Student: The binder covers a surface of helices, strands and loops on a HEAT repeat protein from Methanomicrobiales.

Target sequence: MVTTYFCPRCWHHETRPIATCPRCGHDLAAEDILTYEERLLSALSHPIREHRMIAIEILGRLRYQKAVPQIARIVETESDYFLVREGLKALMRIGGPDCDKILTSLSQHHHSPLIRVLAEEFLQKGEPCHSRSQ

Starting minibinder, our initial baseline: GSYSYKAFKRAMTKLFLHGGQRMDPQLAKEIDDLLANGSKDQVGSILSILAFNAKNAKDPKVKKQIQDLIDKYPARVSQ

Co-folded model of the target and the binder:
């Protein structure tokens, strides 16, 4: 019964716990103090695109307010339409005045017309019952 | 082809949300299939989350289930 331990950065494996990955130098002990939400937050900068996409989706579903600044930065700077769309959806799900301000600004000022339209659609979906009278 | 993105996304989502608290048989089968057939990046992503979940698992049965999935990976790579 050999237990295998993986470095989350480079996928190196060992047969015993280690504090520092011998292959890439990653500090494995620092990960012991992260909550799941903090791990998701750090995954927003993961080098694998699919990891970033899924982290955005889950942070939105968790309504994790601390993710808002980094998700907003992703939406503002990313060229990948589907990653940006997921970011806008996450901002709508998280909600609140900061998210409303960000979505409004994006609907008016984002350089991509596709993103401006999408931000407006999500802004309308996130509004309370009052907006449904139309 | 690579392993279906939809199946990969589903597995990753469940692993993030459930953490080390559970590993149901259907998820374990999905992970096992992905580790055998997924792309290098997909496998790496799954192994990273599995390692984190195994470390944080409180139930020894769940911890062992997760670790057993991790421990199969080196044997598959050597084939």
């Amino acid at each position: 019964m050999v237990t295998t331990y993986f470095c989350p950065r480079c996928w190196h494996h060992e047969t015993r716990p280690i504090a520092t990955c011998p292959r890439c130098g990653h500090d494995l002990a620092a990960e012991d103090i992260l909550t799941y939400e903090e791990r998701l937050l750090s995954a927003l900068s993961h080098p694998i695109r699919e990891h970033r996409m899924i982290a955005i989706e889950i942070l939105g579903r968790l309504r994790y307010q601390k993710a808002v600044p980094q998700i907003a930065r992703i939406v503002e700077t990313e060229s990948d339409y589907f990653l940006v769309r997921e970011g806008l959806k996450a901002l709508m799900r998280i909600g609140g005045p900061d998210c409303d301000k960000i979505l409004t600004s994006l609907s008016q000022h984002h350089h991509s017309p596709l993103i401006r339209v999408l931000a407006e659609e999500f802004l309308q979906k996130g509004e309370p019952c009052h907006s449904r009278s139309q | 082809g690579s392993y279906s993105y939809k199946a990969f996304k589903r597995a990753m989502t469940k692993l993030f949300l459930h953490g080390g608290q559970r590993m149901d048989p259907q998820l374990a089968k999905e992970i096992d299939d992905l580790l055998a057939n997924g792309s290098k990046d997909q496998v790496g992503s799954i192994l990273s989350i599995l390692a984190f979940n195994a470390k944080n698992a409180k139930d020894p049965k769940v911890k062992k289930q997760i670790q057993d999935l991790i421990d199969k990976y080196p044997a598959r790579v050597s084939q």

How does it sit?

Tutor: Its first helix lies against the target's helices, its fourth meets the target's N-terminus, and its third runs between the two regions. The structures are models, so every effect on binding is a prediction rather than a measurement.

Student: What does L17S/D41F/I70R do? The binder's Leu17, Asp41 and Ile70 touch the target's Ile58, Ile48 and Thr4, respectively.

Tutor: The predicted effect is negative, with no reliable pose. Losing two hydrophobic side chains may hurt, but the mutations cannot be separated.

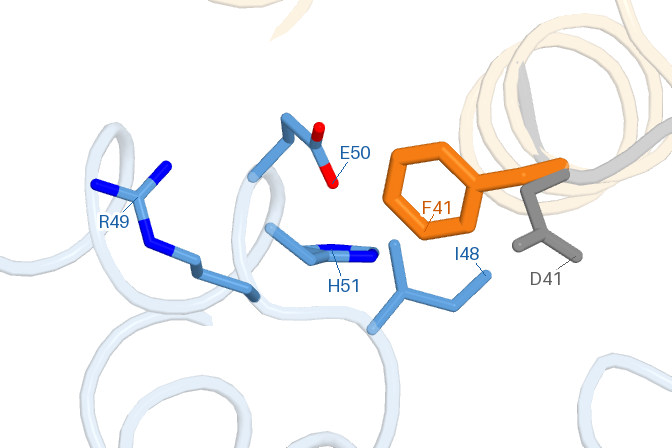
D41F overlaid on the baseline pose near target Ile48 and His51, with the old side chain gray, the new one orange and target residues blue. In every panel, a dashed line is a polar contact in that particular model; only those that persist from model to model count as bonds in the text.

Student: And D41E alone, lengthening the acid beside target Ile48?

Tutor: The predicted effect is negative, and the placement becomes uncertain. Charge is preserved, so the extra reach may fit poorly in this design.

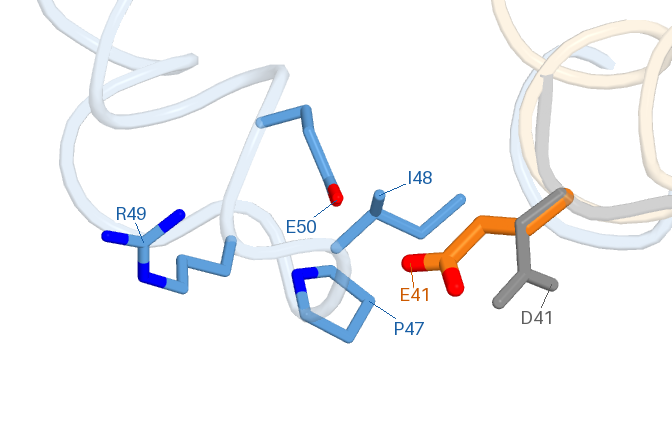
D41E overlaid on the baseline pose near target Ile48 and Arg49.

Student: In F16A/Q67N/Y73T, Phe16 starts against target Leu40, His51, Ile54 and Ile58. Gln67 hydrogen-bonds to the backbone of target Thr4, while Tyr73 has no steady partner.

Tutor: This has a negative predicted effect and no dependable pose. Removing a ring from that largely hydrophobic patch is a plausible cause, as is shortening Gln67.

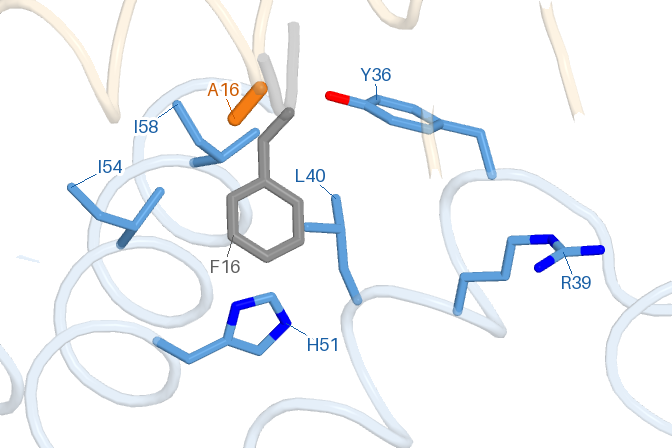
F16A with target Leu40, His51, Ile54 and Ile58.

Student: What about F8I/D71R? Phe8 rests on target Glu50, and Asp71 hydrogen-bonds to target Thr4.

Tutor: The prediction is negative, with the binder's position unresolved. Arginine probably cannot replace aspartate as a hydrogen-bond acceptor, though losing the ring may also count.

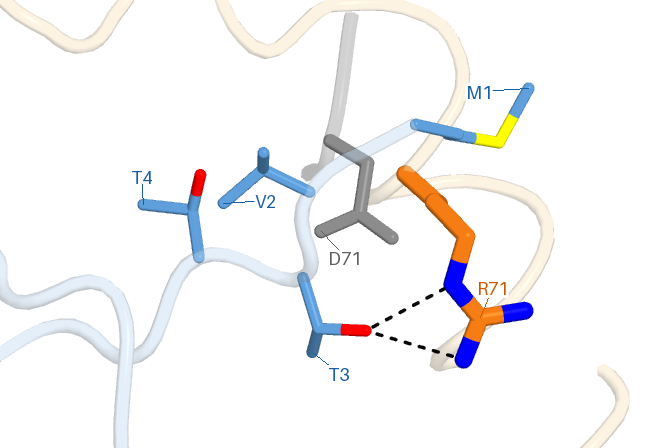
D71R with target Thr3 and Thr4.

Student: D41S/S48A/K55E changes contacts with target Ile48 and Pro8, plus Lys55's salt bridge to target Asp32.

Tutor: No convincing complex emerges from this negative prediction. Glutamate could repel Asp32, although it is only one of three changes.

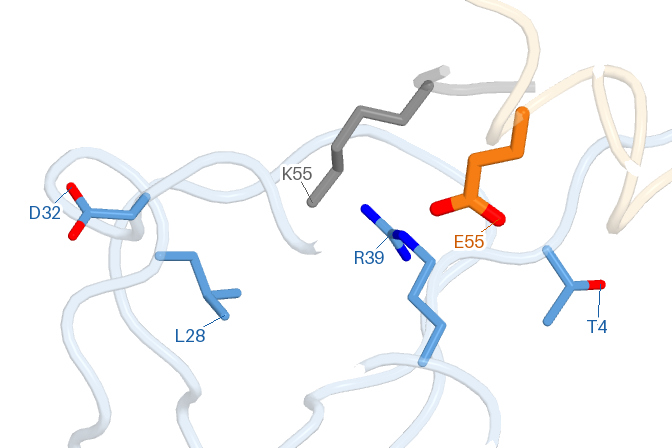
K55E with target Leu28, Asp32 and Arg39.

Student: How does D41Y/I70S fare, at the contacts with target Ile48 and Thr4?

Tutor: Its predicted effect is negative, without a trustworthy pose. Tyrosine may be too bulky, or serine too small to replace isoleucine's packing.

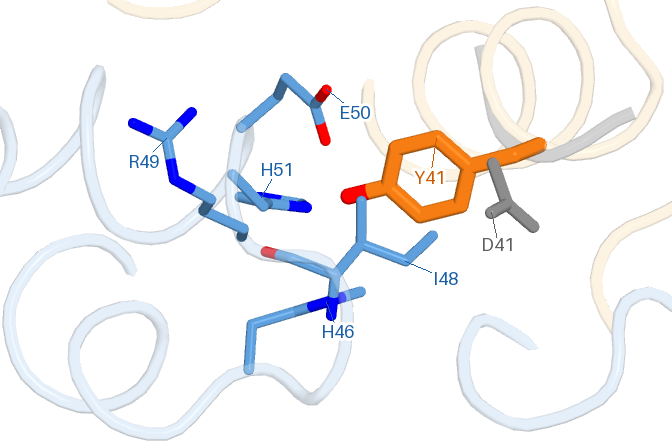
D41Y overlaid on the baseline pose near target Ile48 and His51.

Student: Take M12L/D41E/P74A. Met12 touches target His51 and Ile54, Asp41 touches target Ile48, and Pro74 grazes target His13.

Tutor: The predicted effect is positive, making this the baseline. Leu12 adds target Glu50 to its partners, Glu41 moves to target Trp11, and Ala74 packs against target His13 with a backbone hydrogen bond. Binder Ala51 gains target Phe6, while binder Lys9 loses its salt bridge to target Glu57. Replacing proline frees a backbone amide, which may help. Since D41E was unfavorable alone, context evidently matters.

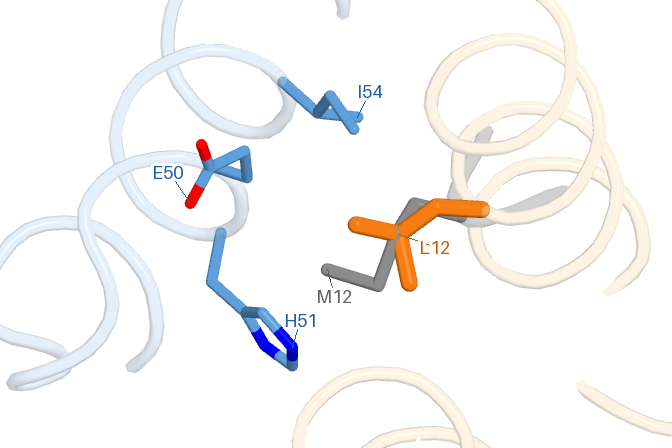
M12L with target Glu50, His51 and Ile54.

Student: Then L12D/A51L, with Leu12 on target Glu50, His51 and Ile54, and Ala51 on target Phe6?

Tutor: The predicted effect is strongly negative, leaving no credible pose. Aspartate would put charge beside both a hydrophobic residue and another acid, and leucine might crowd Phe6.

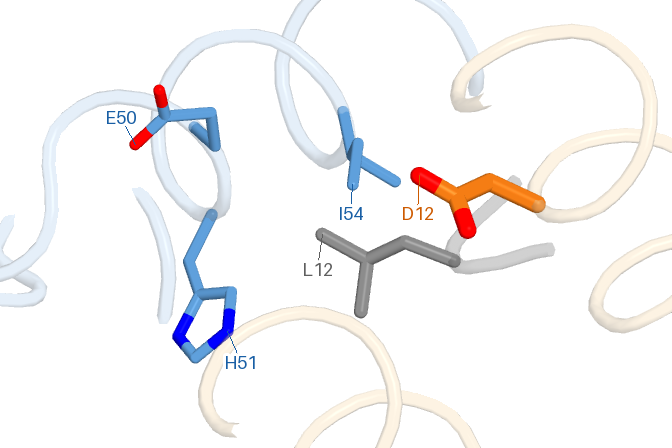
L12D with target Glu50, His51 and Ile54.

Student: In I49L/K55E/V77A, Ile49 only brushes target His51. Lys55 pairs with target Glu31 and Asp32, and Val77 lies against target Phe6 and Trp11.

Tutor: A large negative effect is predicted, and the docking is uncertain. Charge repulsion and reduced packing against the rings are both plausible reasons.

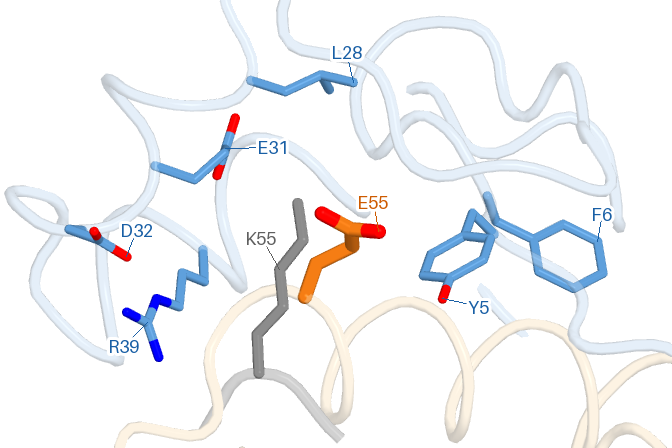
K55E with target Leu28, Glu31 and Asp32.

Student: What does A74K do by itself? Ala74 packs and hydrogen-bonds against target His13.

Tutor: It comes out negative in the prediction, with no settled pose. The site may not accommodate a long, charged side chain.

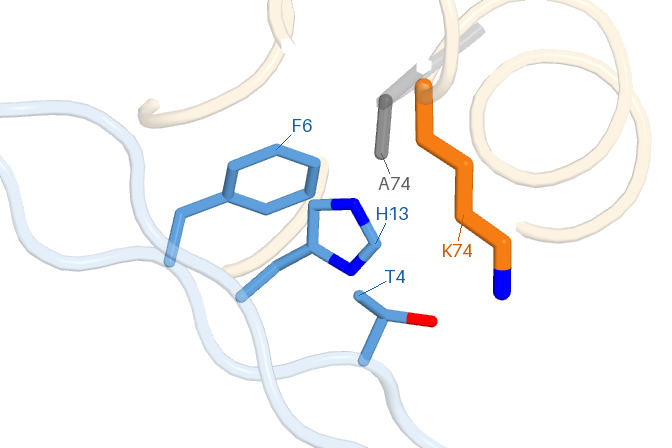
A74K with target Thr4, Phe6 and His13.

Student: S45V/F52T/A74K alters that His13 contact too. Ser45 meets target Ile48 and His51, and Phe52 meets target Glu31 and Arg39.

Tutor: Here the predicted effect is strongly negative, and no pose is reliable. The drop exceeds that of A74K alone, suggesting a further cost from the other pair, whose beta-branched side chains suit helices poorly.

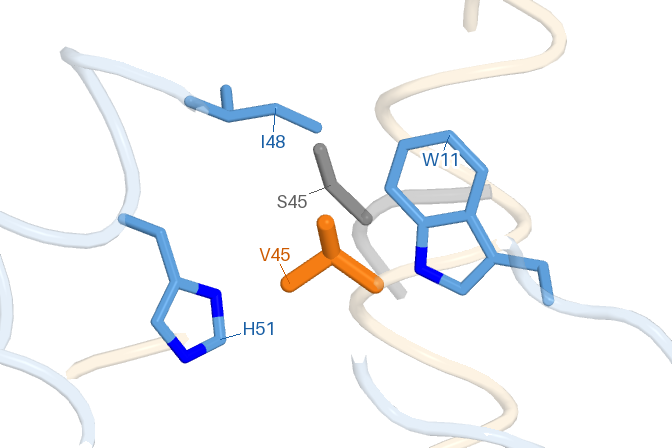
S45V with target Trp11, Ile48 and His51.

Student: And N56Q? Asn56 hardly reaches target Arg39.

Tutor: That gives a positive predicted effect and becomes the baseline. Gln56 packs against target Arg39 and hydrogen-bonds to the backbone of target Leu34. One extra methylene apparently brings the amide within reach.

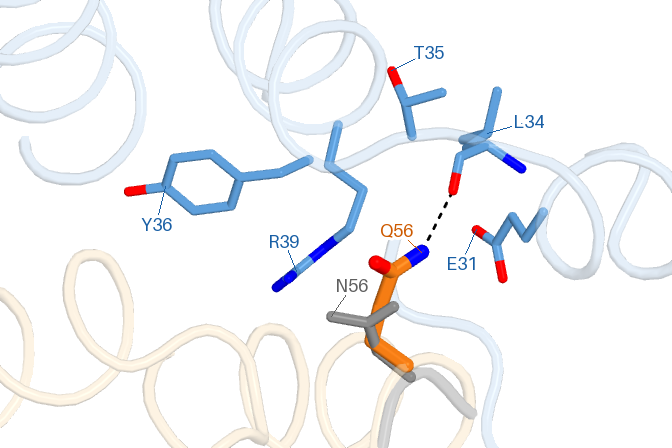
N56Q with target Leu34, Tyr36 and Arg39.

Student: What about A51G/A74I/V77A? Ala51 touches target Phe6, Ala74 target His13, and Val77 target Phe6 and Trp11.

Tutor: The predicted effect is large and negative, with no clear placement. Glycine and alanine may leave gaps over the rings, while isoleucine may crowd His13.

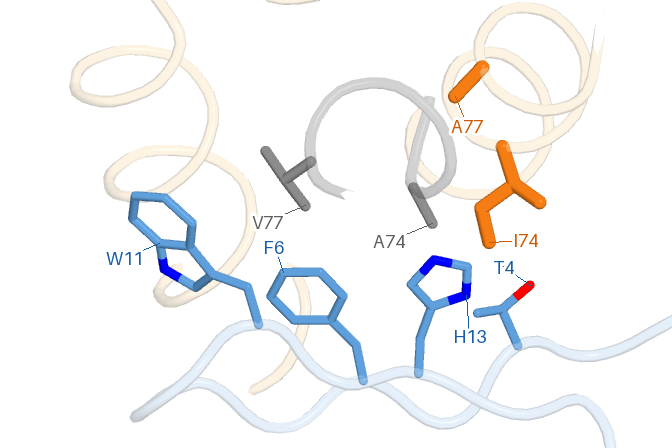
A74I and V77A overlaid on the baseline pose near target Phe6, Trp11 and His13.

Student: K9V/I49Y changes two light contacts: Lys9 with target Met53 and Ile54, and Ile49 with target Arg39 and His51.

Tutor: The predicted effect is negative. Val9 touches target Glu57, and Tyr49 packs against target Leu40, His51 and Ile54 and gains hydrogen bonds. However, binder Phe16 loses contact with target Tyr36 and His51, and binder Tyr5 loses its hydrogen bond to target Glu50. The new ring may be competing with Phe16 for space.

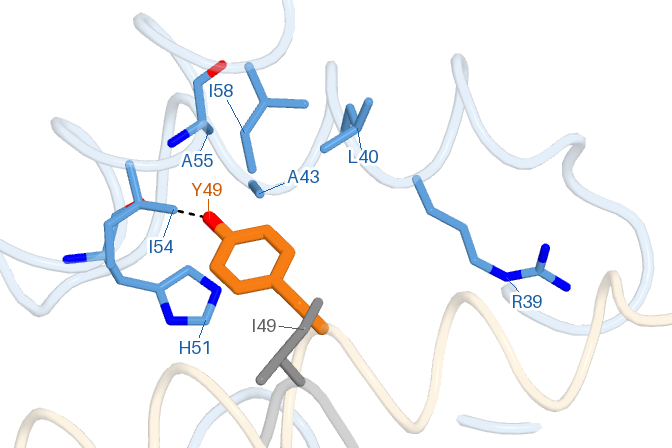
I49Y with target Leu40, His51, Ile54 and Ala55.

Student: How about G19M/F52M? Gly19, in a loop, skims target Tyr36 and Arg39, while Phe52 lies against target Pro8, Glu31 and Arg39.

Tutor: The predicted effect is strongly positive, so this is now the baseline. Met19 packs against target Tyr36 and Arg39, whereas Met52 makes only faint contact. Binder Gln56 trades its hydrogen bond to target Leu34 for one to target Arg39. Methionine plausibly covers surface that glycine left open, but neither mutation appears alone.

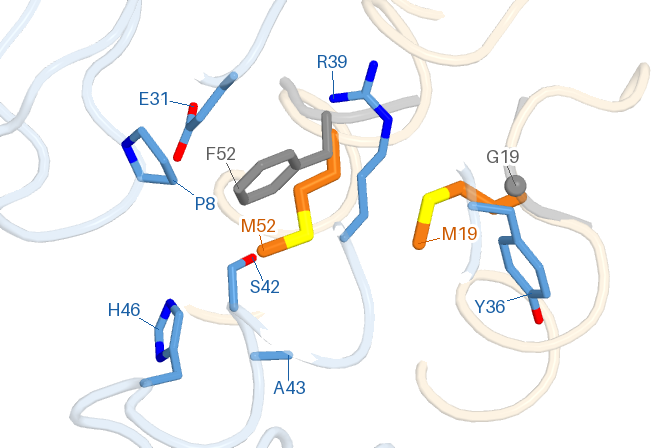
F52M and G19M with target Glu31, Tyr36 and Arg39.

Student: In A11L/T13S/I31V, Thr13 just grazes target Ile54, and Ala11 and Ile31 have no steady target partners.

Tutor: This step is predicted to be positive and is carried forward. Ser13 still grazes target Ile54, and the other two gain no steady partners, so the contacts do not explain it.

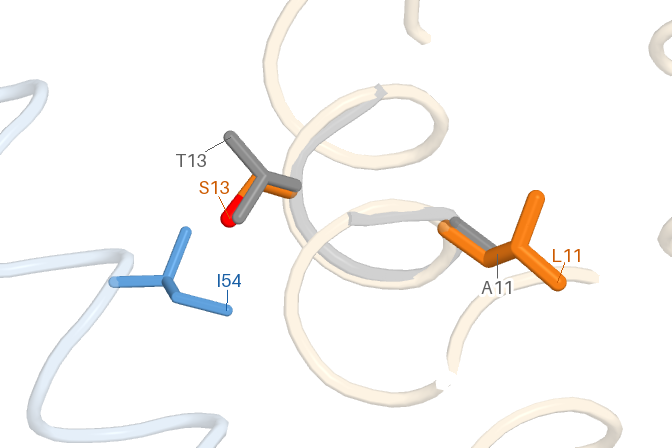
T13S and A11L with target Ile54.

Student: And L47F, where Leu47 sits against target Phe6?

Tutor: Its predicted effect is negative, so the baseline stays. Phe47 still touches target Phe6, but binder Ser48 switches its hydrogen bond from target Trp11 to His46. Binder Lys55 loses its salt bridge to target Glu31, and binder Ala74 leaves target His13. The larger ring may shift the neighboring contacts.

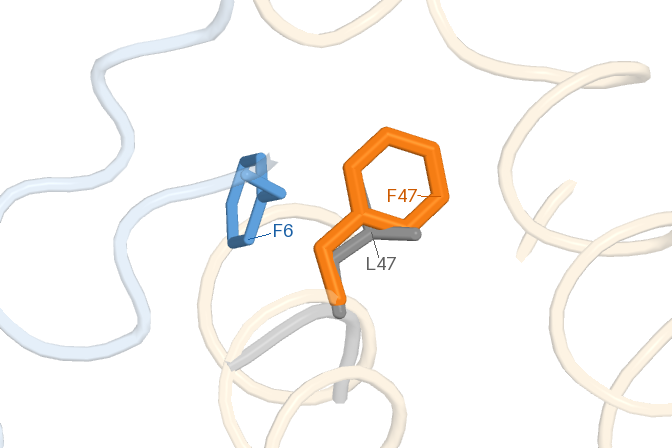
L47F with target Phe6.

Student: Which design comes out best overall?

Tutor: The one combining M12L/D41E/P74A, N56Q, G19M/F52M and A11L/T13S/I31V. Its predicted effect relative to the start is strongly positive, and its interface is modeled with confidence.

Its sequence is: GSYSYKAFKRLLSKLFLHMGQRMDPQLAKEVDDLLANGSKEQVGSILSILAMNAKQAKDPKVKKQIQDLIDKYAARVSQ

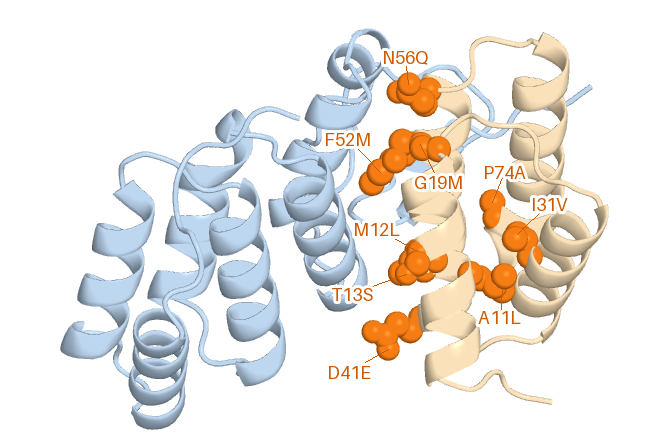
The final complex, with the target pale blue, the binder pale orange and side chains that differ from the start as orange spheres.

Student: So what does this target want from a binder?

Tutor: The predictions favor hydrophobic Leu12, Phe16 and Leu17 over the target patch of Leu40, His51, Ile54 and Ile58, with aromatic Tyr5 and Phe8 beside target Glu50. They favor Met19 and a long amide, Gln56, against target Tyr36 and Arg39, and positively charged Lys55 facing target Glu31 and Asp32.

Modestly sized nonpolar Leu47, Ile70, Ala74 and Val77 cover target Phe6, Trp11 and His13. Small Ser45 and Ser48 hydrogen-bond to target His51 and Trp11, respectively, while Gln67 and Asp71 bond to target Thr4.

Single mutations argue against lysine at binder position 74 and phenylalanine at 47. Less directly, the combined steps argue against acids at 12 or 55, tyrosine at 49, and shrinking Phe16 or Val77.